# Substitutions in an antibody Fv against a CGGC domain-containing protein

The target is a CGGC domain-containing protein from Methanococcales, possibly a single domain of it: MTKVAILRCDSAAKTCPAVGCVTAALNKKDTFKDYDNVELVTIITCGGCPGRLGLNQIKQLIEKHGVEVVHFATCMSALKPKCIYAEELKEEVEKMGAKVVIGSHF

The starting Fv, numbered sequentially along each chain (H: heavy, L: light, with target residues unprefixed), is: VH: EVQLVESGGGLVQPGGSLRLSCAASGYTLGSQLIHWVRQAPGKGLEWVGYNRFSSGETNYNEKFKGRFTISSDKSKNTAYLQMNSLRAEDTAVYYCSRHDLYDYLDYWGQGTLVTVSS VL: DIQMTQSPSSLSASVGDRVTITCRASQAVDYSLAWYQQKPGKAPKLLIYSASNLGTGVPSRFSGSGSGTDFTLTISSLQPEDFATYYCQEDYSNSPTFGQGTKVEIK

The predicted pose of the binder on its target:
Amino acid sequence: MTKVAILRCDSAAKTCPAVGCVTAALNKKDTFKDYDNVELVTIITCGGCPGRLGLNQIKQLIEKHGVEVVHFATCMSALKPKCIYAEELKEEVEKMGAKVVIGSHF
Amino acid sequence: EVQLVESGGGLVQPGGSLRLSCAASGYTLGSQLIHWVRQAPGKGLEWVGYNRFSSGETNYNEKFKGRFTISSDKSKNTAYLQMNSLRAEDTAVYYCSRHDLYDYLDYWGQGTLVTVSS
Amino acid sequence: DIQMTQSPSSLSASVGDRVTITCRASQAVDYSLAWYQQKPGKAPKLLIYSASNLGTGVPSRFSGSGSGTDFTLTISSLQPEDFATYYCQEDYSNSPTFGQGTKVEIK
Repeated sequence: MTKVAILRCDSAAKTCPAVGCVTAALNKKDTFKDYDNVELVTIITCGGCPGRLGLNQIKQLIEKHGVEVVHFATCMSALKPKCIYAEELKEEVEKMGAKVVIGSHF
Repeated sequence: EVQLVESGGGLVQPGGSLRLSCAASGYTLGSQLIHWVRQAPGKGLEWVGYNRFSSGETNYNEKFKGRFTISSDKSKNTAYLQMNSLRAEDTAVYYCSRHDLYDYLDYWGQGTLVTVSS
Repeated sequence: DIQMTQSPSSLSASVGDRVTITCRASQAVDYSLAWYQQKPGKAPKLLIYSASNLGTGVPSRFSGSGSGTDFTLTISSLQPEDFATYYCQEDYSNSPTFGQGTKVEIK
């Protein structure tokens, strides 16, 4: 059972209810298709640029809730402009010992 | 100890060029954005531009496009600000900075003074 | 580009005063706003991030509030070490912009 979390853009959360992200995870679609078994622990936002609050929550998810993989939602790469902090956030999450997958649903 | 140190400032004639360096120590730069910010004497902070250290992706304050170029050298763990066609109005202290997202603080260098005058 | 306008440009205050500084963005930046403190001859220091959260080592007399376009920095009881210049900066756009600064001086 792989425990995953989804990080999404805080600005996108103002209008997007994350149904695509949840559905992809629950049905093992798109970026979730190659898991044997997957548990979606939670979905969080970055808490505003440059994402310091979201990163702190990811630390808790890894340390206290056993999250192994963090998916950076598709909205982080599809917004105009795209999130310029995503690559840096990815590096920080990887330093904490979790894998990062770019994308959630197509 | 994590540090950013700017260097390369000095006195230069109008129309001249300088290259500033931002050397990181105690930390190996990766995908961080390295920002350049300047402050003219007695004035406020002005964002100059950034580059993503790993990829070289840049963005500039439109005011400086064509005259200033930001780059990096991974082997030296150093970012650069190349300034050309300098004018008296470019006289300022130049800082480099990056976020420490994990520890809720920023690293800034001490600044390097560029003086453009005859 | 997003324009950040601070008010006032300067103020005089006494130790113990409550000080309020405002910052207005020309377009919505949601919660992506930081406040910096700068003392003469020093680099800026991160004070508030994400509109209302204290940076590392920042005393609790500092607080931030607001969202969207209108933001406030408050110092609840001004101390001698708080005489400095304060800047807001939006982190929302690809071209982060500073406000013009607010100088807090001793009365």

All structures and binding outcomes here are computed predictions, and none has been measured in an assay.

## H:Y102->L/L:Y92->L

Introduced into the starting Fv, H:Y102->L/L:Y92->L improves predicted affinity. In CDR-H3, H:Y102 hydrogen-bonds to target K59 and lies against K59 and M96. The leucine gives up K59 and settles against L55 and M96, while its neighbour H:L101 also reaches L55. Position L:92 in CDR-L3 only grazes S11 and C49 with either side chain. A better fit to the hydrophobic L55 and M96 patch is plausible, although the substitutions are not tested apart. This variant becomes the parent, the design on which the next is built.

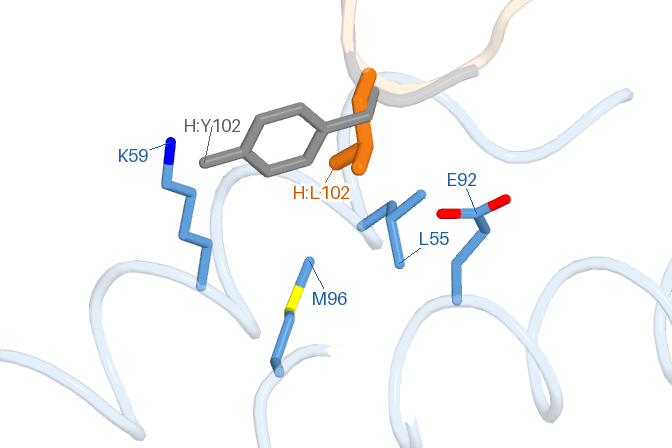
H:Y102->L beside target L55, K59, E92 and M96, with the old side chain gray, the new one orange and target residues blue. Throughout, dashed lines are the polar contacts of just the one model drawn; only those that persist from model to model count as bonds in the text.

## H:Y50->M

The model suggests that H:Y50->M leaves affinity higher than before. Both side chains rest on target I84 from CDR-H2, and the flexible methionine may fit it more comfortably. Nearby, E87 loses both its salt bridge to H:R52 and its unfavorable approach to H:E57, so the contacts offer no simple explanation. The methionine is carried forward.

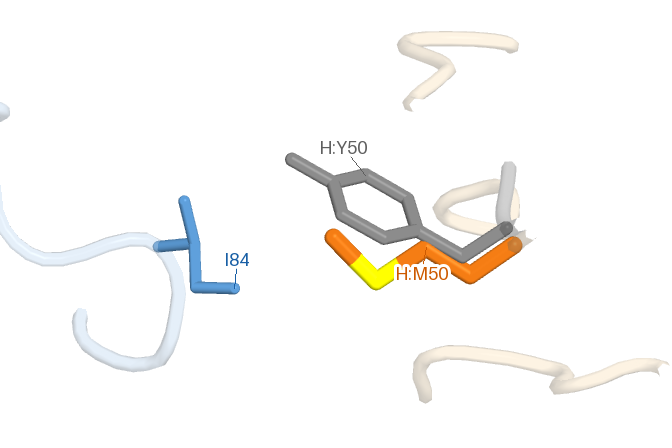
H:Y50->M next to target I84.

## H:D106->K

There is reason to expect that H:D106->K makes binding much weaker. The CDR-H3 aspartate forms a salt bridge with target R52, whereas the lysine cannot be placed with any certainty. Reversing the charge presumably turns attraction into repulsion, at an arginine that much of this loop engages. The parent keeps its aspartate.

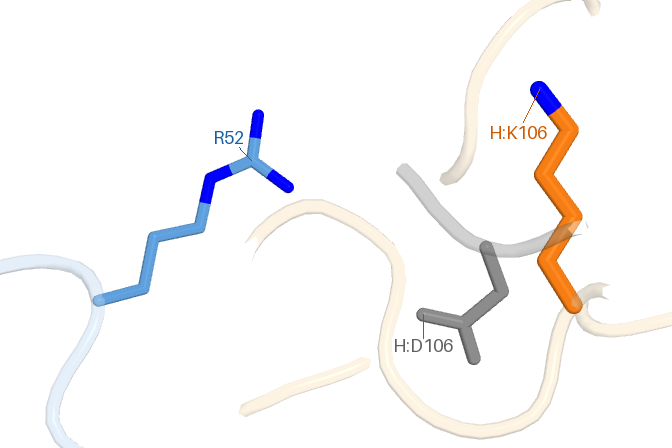
H:D106->K next to target R52.

## H:L102->F/L:P96->L

The H:L102->F/L:P96->L variant is predicted to bind more weakly than the parent. Phenylalanine retains L55 and M96 and adds contact with K59, while L:96 in CDR-L3 stays at the fringe of Y85. Elsewhere, hydrogen bonds from L:D30 to S11 and from the L:D91 backbone to Y85 disappear. Removing the proline may disturb the light-chain loops, or an aromatic ring may suit H:102 less well. Neither substitution is kept.

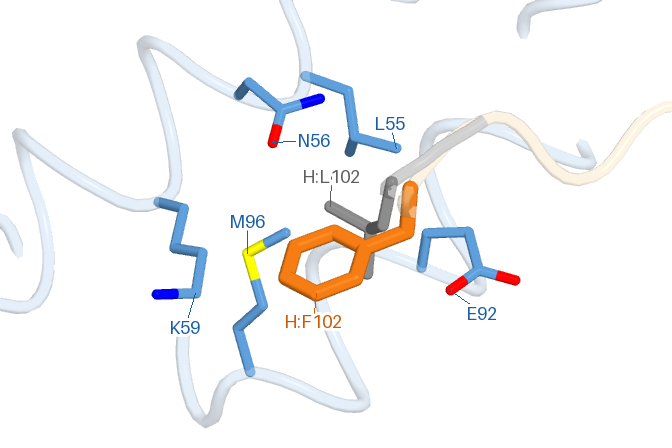
H:L102->F among target L55, N56, K59, E92 and M96.

## H:L105->Q/L:Y31->D

With H:L105->Q/L:Y31->D in the binder, computed affinity improves. H:105 in CDR-H3 bonds to target R52 through its backbone, and glutamine preserves that. In CDR-L1, a tyrosine that hardly reaches D10, G47 and G48 becomes an aspartate paired with K14. This salt bridge replaces one from L:D30 and brings the new carboxylate close to D10, so its net value is unclear. Both substitutions enter the parent.

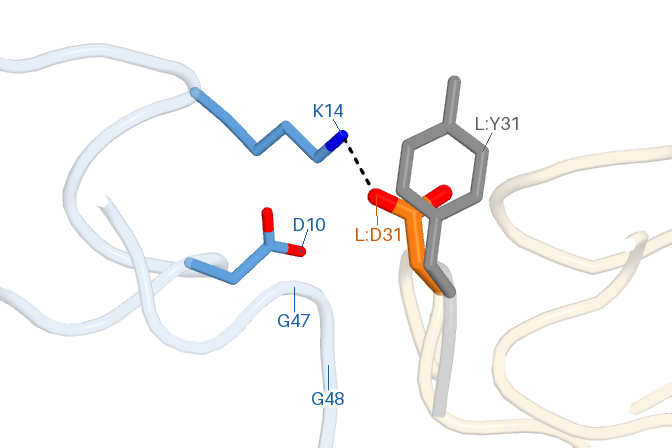
L:Y31->D near target D10, K14, G47 and G48.

## H:L33->F/H:L101->K

The model puts affinity far lower after H:L33->F/H:L101->K. H:L101 sits against P50, L55 and E88; lysine stays in that site and gains a salt bridge to E88. In CDR-H1, H:F33 touches I84 and Y85 as the leucine does, but H:M50 loses I84 and H:Q32 loses its hydrogen bond to E91. Partly burying a charge may cost more than the salt bridge repays, and the larger ring may crowd its neighbours. The parent is unchanged.

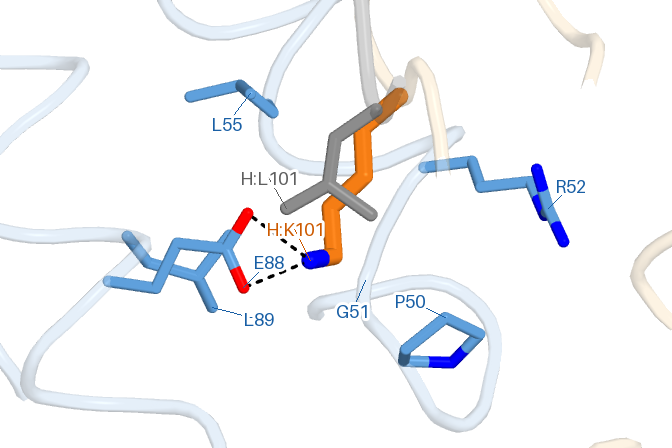
H:L101->K among target P50, R52, L55, E88 and L89.

## H:Y104->N/L:L92->P

We can expect H:Y104->N/L:L92->P to make binding neither stronger nor weaker. In CDR-H3, asparagine keeps the tyrosine's hydrogen bond to N56 but gives up its packing against target R52 and N56. The proline at L:92 only brushes C49. The ring at H:104 therefore looks dispensable, unless the two changes offset each other. The pair is not adopted.

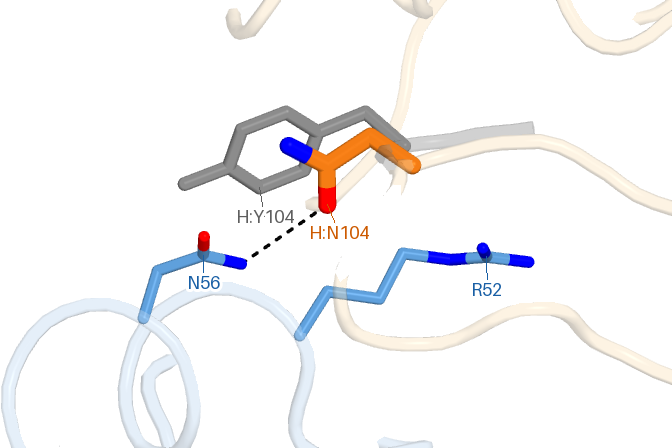
H:Y104->N beside target R52 and N56.

## H:Y104->L/L:Y49->F/L:D91->L

The H:Y104->L/L:Y49->F/L:D91->L variant is predicted to bind more strongly than the parent. H:L104 lies along target R52 and lets go of N56. The framework residue L:F49 retains the tyrosine's contacts with R52 and L53. In CDR-L3, L:L91 keeps both the contact with C49 and the backbone hydrogen bond to Y85. Hydrogen bonds also appear from H:S31 to E91 and from the H:D100 backbone to R52.

Each substitution removes a polar group, which may make this surface cheaper to strip of water on binding. All three pass into the parent.

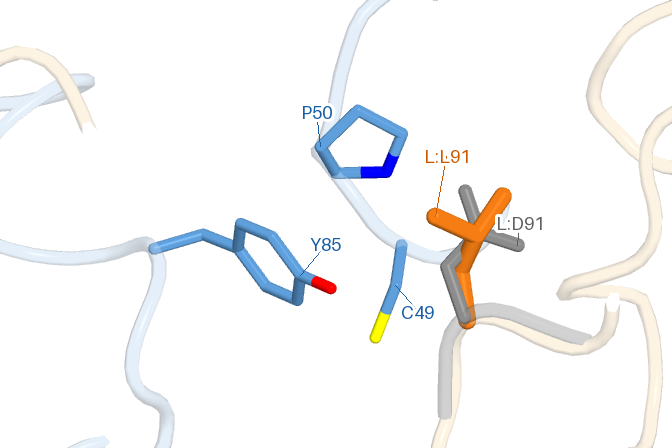
L:D91->L beside target C49, P50 and Y85.

## L:L91->D/L:L92->Y

Introduced into this parent, L:L91->D/L:L92->Y compromises predicted affinity. Both positions revert to their starting residues with little local change: L:91 holds C49 and Y85, and L:92 remains peripheral. Elsewhere, the H:D100 bond to target R52 and the L:S50 contact with L53 are lost. An unpaired carboxylate against C49 is a plausible liability, though the tyrosine could contribute. Both leucines stay.

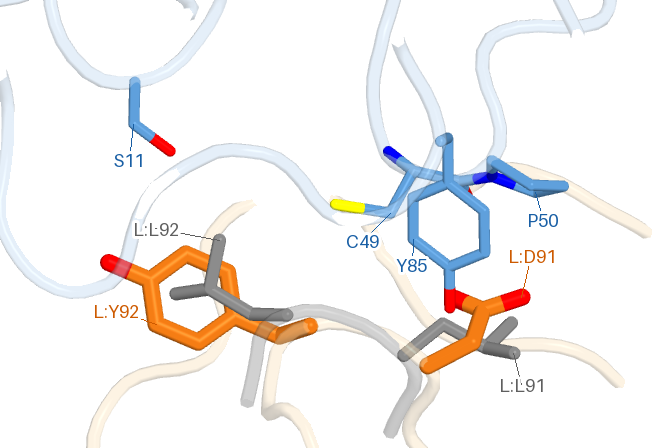
L:L91->D/L:L92->Y near target S11, C49, P50 and Y85.

## H:L33->R/L:S50->N

According to the model, H:L33->R/L:S50->N lowers affinity. Arginine keeps the contacts with I84 and Y85 and bonds to the I84 backbone, but H:R52 loses its own bond there. In CDR-L2, L:S50 bonds to the G47 backbone and touches L53; asparagine exchanges both for a bond to the C49 backbone. The new bonds thus seem only to replace old ones, while a charge arrives on a largely hydrophobic patch. The variant is set aside.

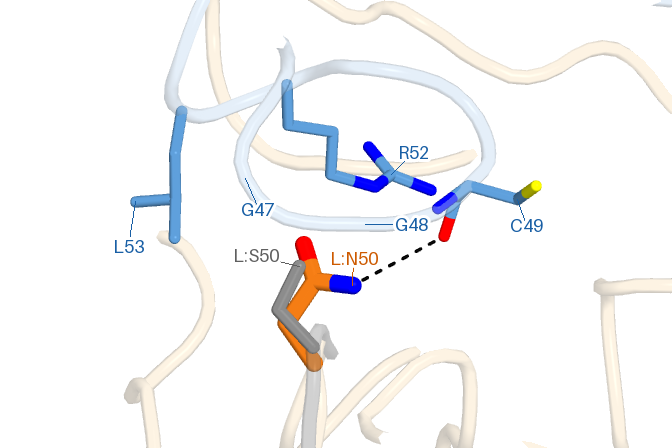
L:S50->N among target G47, G48, C49, R52 and L53.

## H:D106->E/L:D31->K/L:S50->Q

H:D106->E/L:D31->K/L:S50->Q is expected to make binding weaker. Glutamate preserves the salt bridge to target R52, and L:K31 pairs with D10 where the aspartate pairs with K14. Glutamine reaches well beyond the serine, bonding to the backbone of C46, G47, G51, R52 and L53. Meanwhile H:H99 stops packing against target R52, and H:R52 loses its salt bridge to E87. The longer side chains may shift an already close fit, despite their added hydrogen bonds. None is retained.

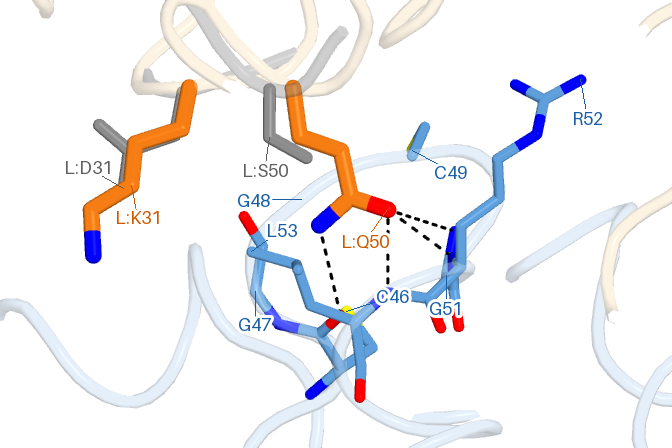
L:S50->Q and L:D31->K, with target C46 to C49 and G51 to L53.

## H:L102->P/L:D31->Y/L:F49->Y

The H:L102->P/L:D31->Y/L:F49->Y variant is predicted to show weaker binding than the parent. Proline keeps L55 but trades M96 for E92, and adjacent H:L101 loses L55 and its backbone bond to N56. That suggests the constrained proline backbone reshapes CDR-H3. The reversions may also matter: L:Y31 forfeits the K14 salt bridge, and L:Y49 restores a hydroxyl with the same contacts. The parent stands.

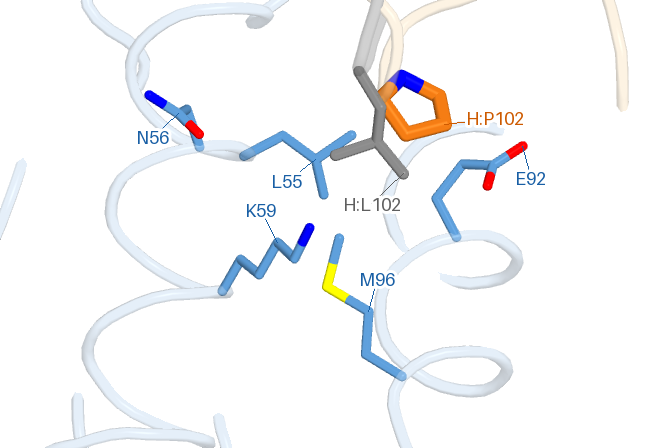
H:L102->P among target L55, N56, K59, E92 and M96.

## H:L104->V/L:F49->L

Placed in the binder, H:L104->V/L:F49->L severely reduces modelled affinity. Valine still touches target R52, while L:49 moves from R52 and L53 to P50 and R52. H:H99 also loses its hydrogen bond to that arginine. Shrinking two side chains around it may leave it poorly supported, although these modest contact changes do not fully explain so large a drop. Neither substitution goes forward.

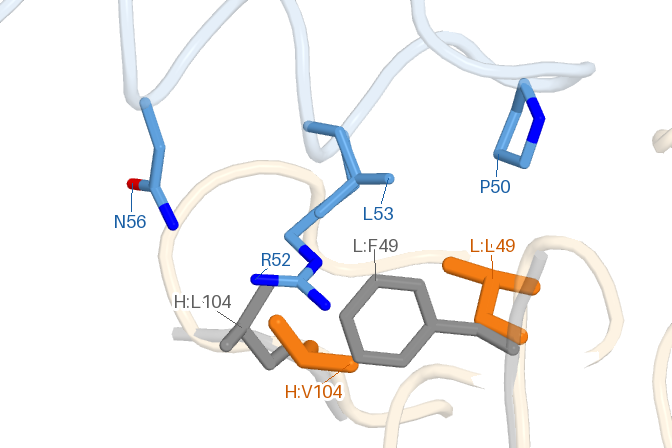
L:F49->L and H:L104->V beside target P50, R52, L53 and N56.

## H:N59->F/L:D31->T

The model suggests that H:N59->F/L:D31->T leaves affinity about where it is. In CDR-H2, phenylalanine makes real contact with I84, which the asparagine scarcely reaches. Threonine at L:31 sheds both the attraction to K14 and the repulsion from D10. Those effects may cancel, or the new packing may cover a loss. The parent remains as it is.

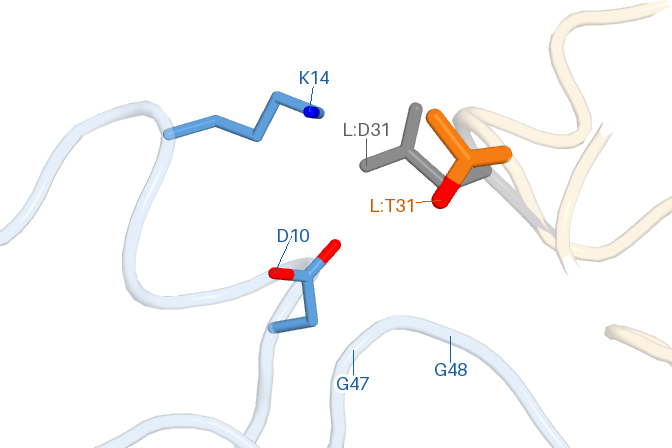
L:D31->T near target D10, K14, G47 and G48.

## H:R52->E

There is reason to expect little change in binding from H:R52->E. This CDR-H2 arginine bonds to the I84 backbone and forms a salt bridge with E87; glutamate merely lies against E87. In possible compensation, H:E57 is no longer close to E87, and the H:L33 backbone gains a bond to E88. Since even a charge reversal is tolerated, this salt bridge appears to contribute little overall. The parent keeps the arginine.

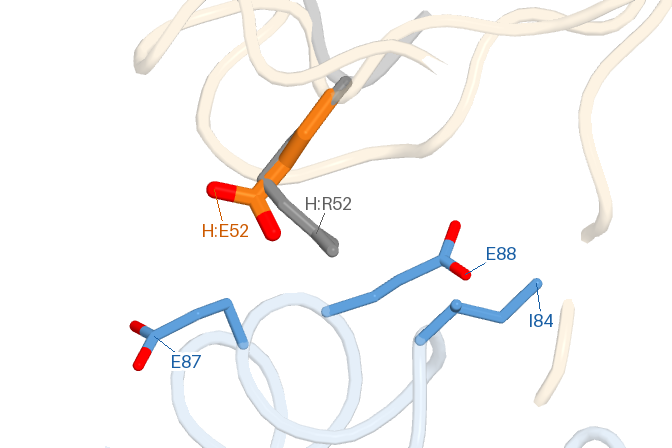
H:R52->E beside target I84, E87 and E88.

## H:R52->Q/H:L101->Q/L:S93->E

Predicted binding for H:R52->Q/H:L101->Q/L:S93->E is on par with the parent. H:Q52 loses the arginine's polar bonds but still touches E87, and L:93 in CDR-L3 only skims I84 either way. H:Q101 retains P50 and target R52, trades L55 for L89, and hydrogen-bonds to E88 and the P50 backbone. This site seems to accept a neutral polar group that finds partners. The variant is not carried forward.

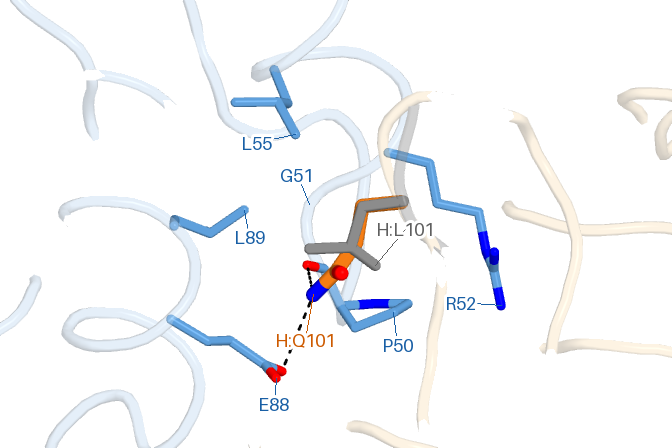
H:L101->Q among target P50, R52, L55, E88 and L89.

## The final design and what the target favors

The best design combines H:Y50->M/H:Y102->L/H:Y104->L/H:L105->Q with L:Y31->D/L:Y49->F/L:D91->L/L:Y92->L. Its interface is confidently modelled, and it is predicted to bind far better than the starting Fv.

Its sequence is: VH: EVQLVESGGGLVQPGGSLRLSCAASGYTLGSQLIHWVRQAPGKGLEWVGMNRFSSGETNYNEKFKGRFTISSDKSKNTAYLQMNSLRAEDTAVYYCSRHDLLDLQDYWGQGTLVTVSS VL: DIQMTQSPSSLSASVGDRVTITCRASQAVDDSLAWYQQKPGKAPKLLIFSASNLGTGVPSRFSGSGSGTDFTLTISSLQPEDFATYYCQELLSNSPTFGQGTKVEIK

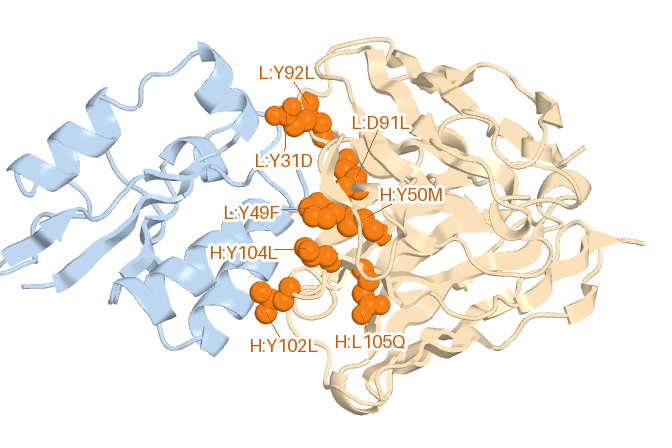
The final complex, with the target pale blue, the binder pale orange and side chains that differ from the start as orange spheres.

The predictions favor a binder organized around target R52. H:D106 supplies the countercharge, H:H99 and the backbones of H:D100 and H:Q105 supply hydrogen bonds, and H:L101, H:L104 and L:F49 pack around it. The acid at H:106 appears to matter far more than the salt bridge between H:R52 and E87.

Around this centre, they favor mostly nonpolar side chains: leucine at H:102 against L55 and M96, leucine at L:91 against C49, and H:L33 and H:M50 against I84. Of the gains, only the methionine is isolated by a single substitution. Polar contacts complete the interface, with H:S31 and H:Q32 at E91, a small serine at L:50 by G47, and L:D30 and L:D31 near S11 and K14, although the charge at L:31 may be dispensable.

Above all, the predictions argue against lysine at H:106. With less certainty about the individual culprit, they also disfavor lysine at H:101, phenylalanine or arginine at H:33, proline or an aromatic ring at H:102, longer side chains at L:50, aspartate at L:91, and trimming H:L104 and L:F49 together.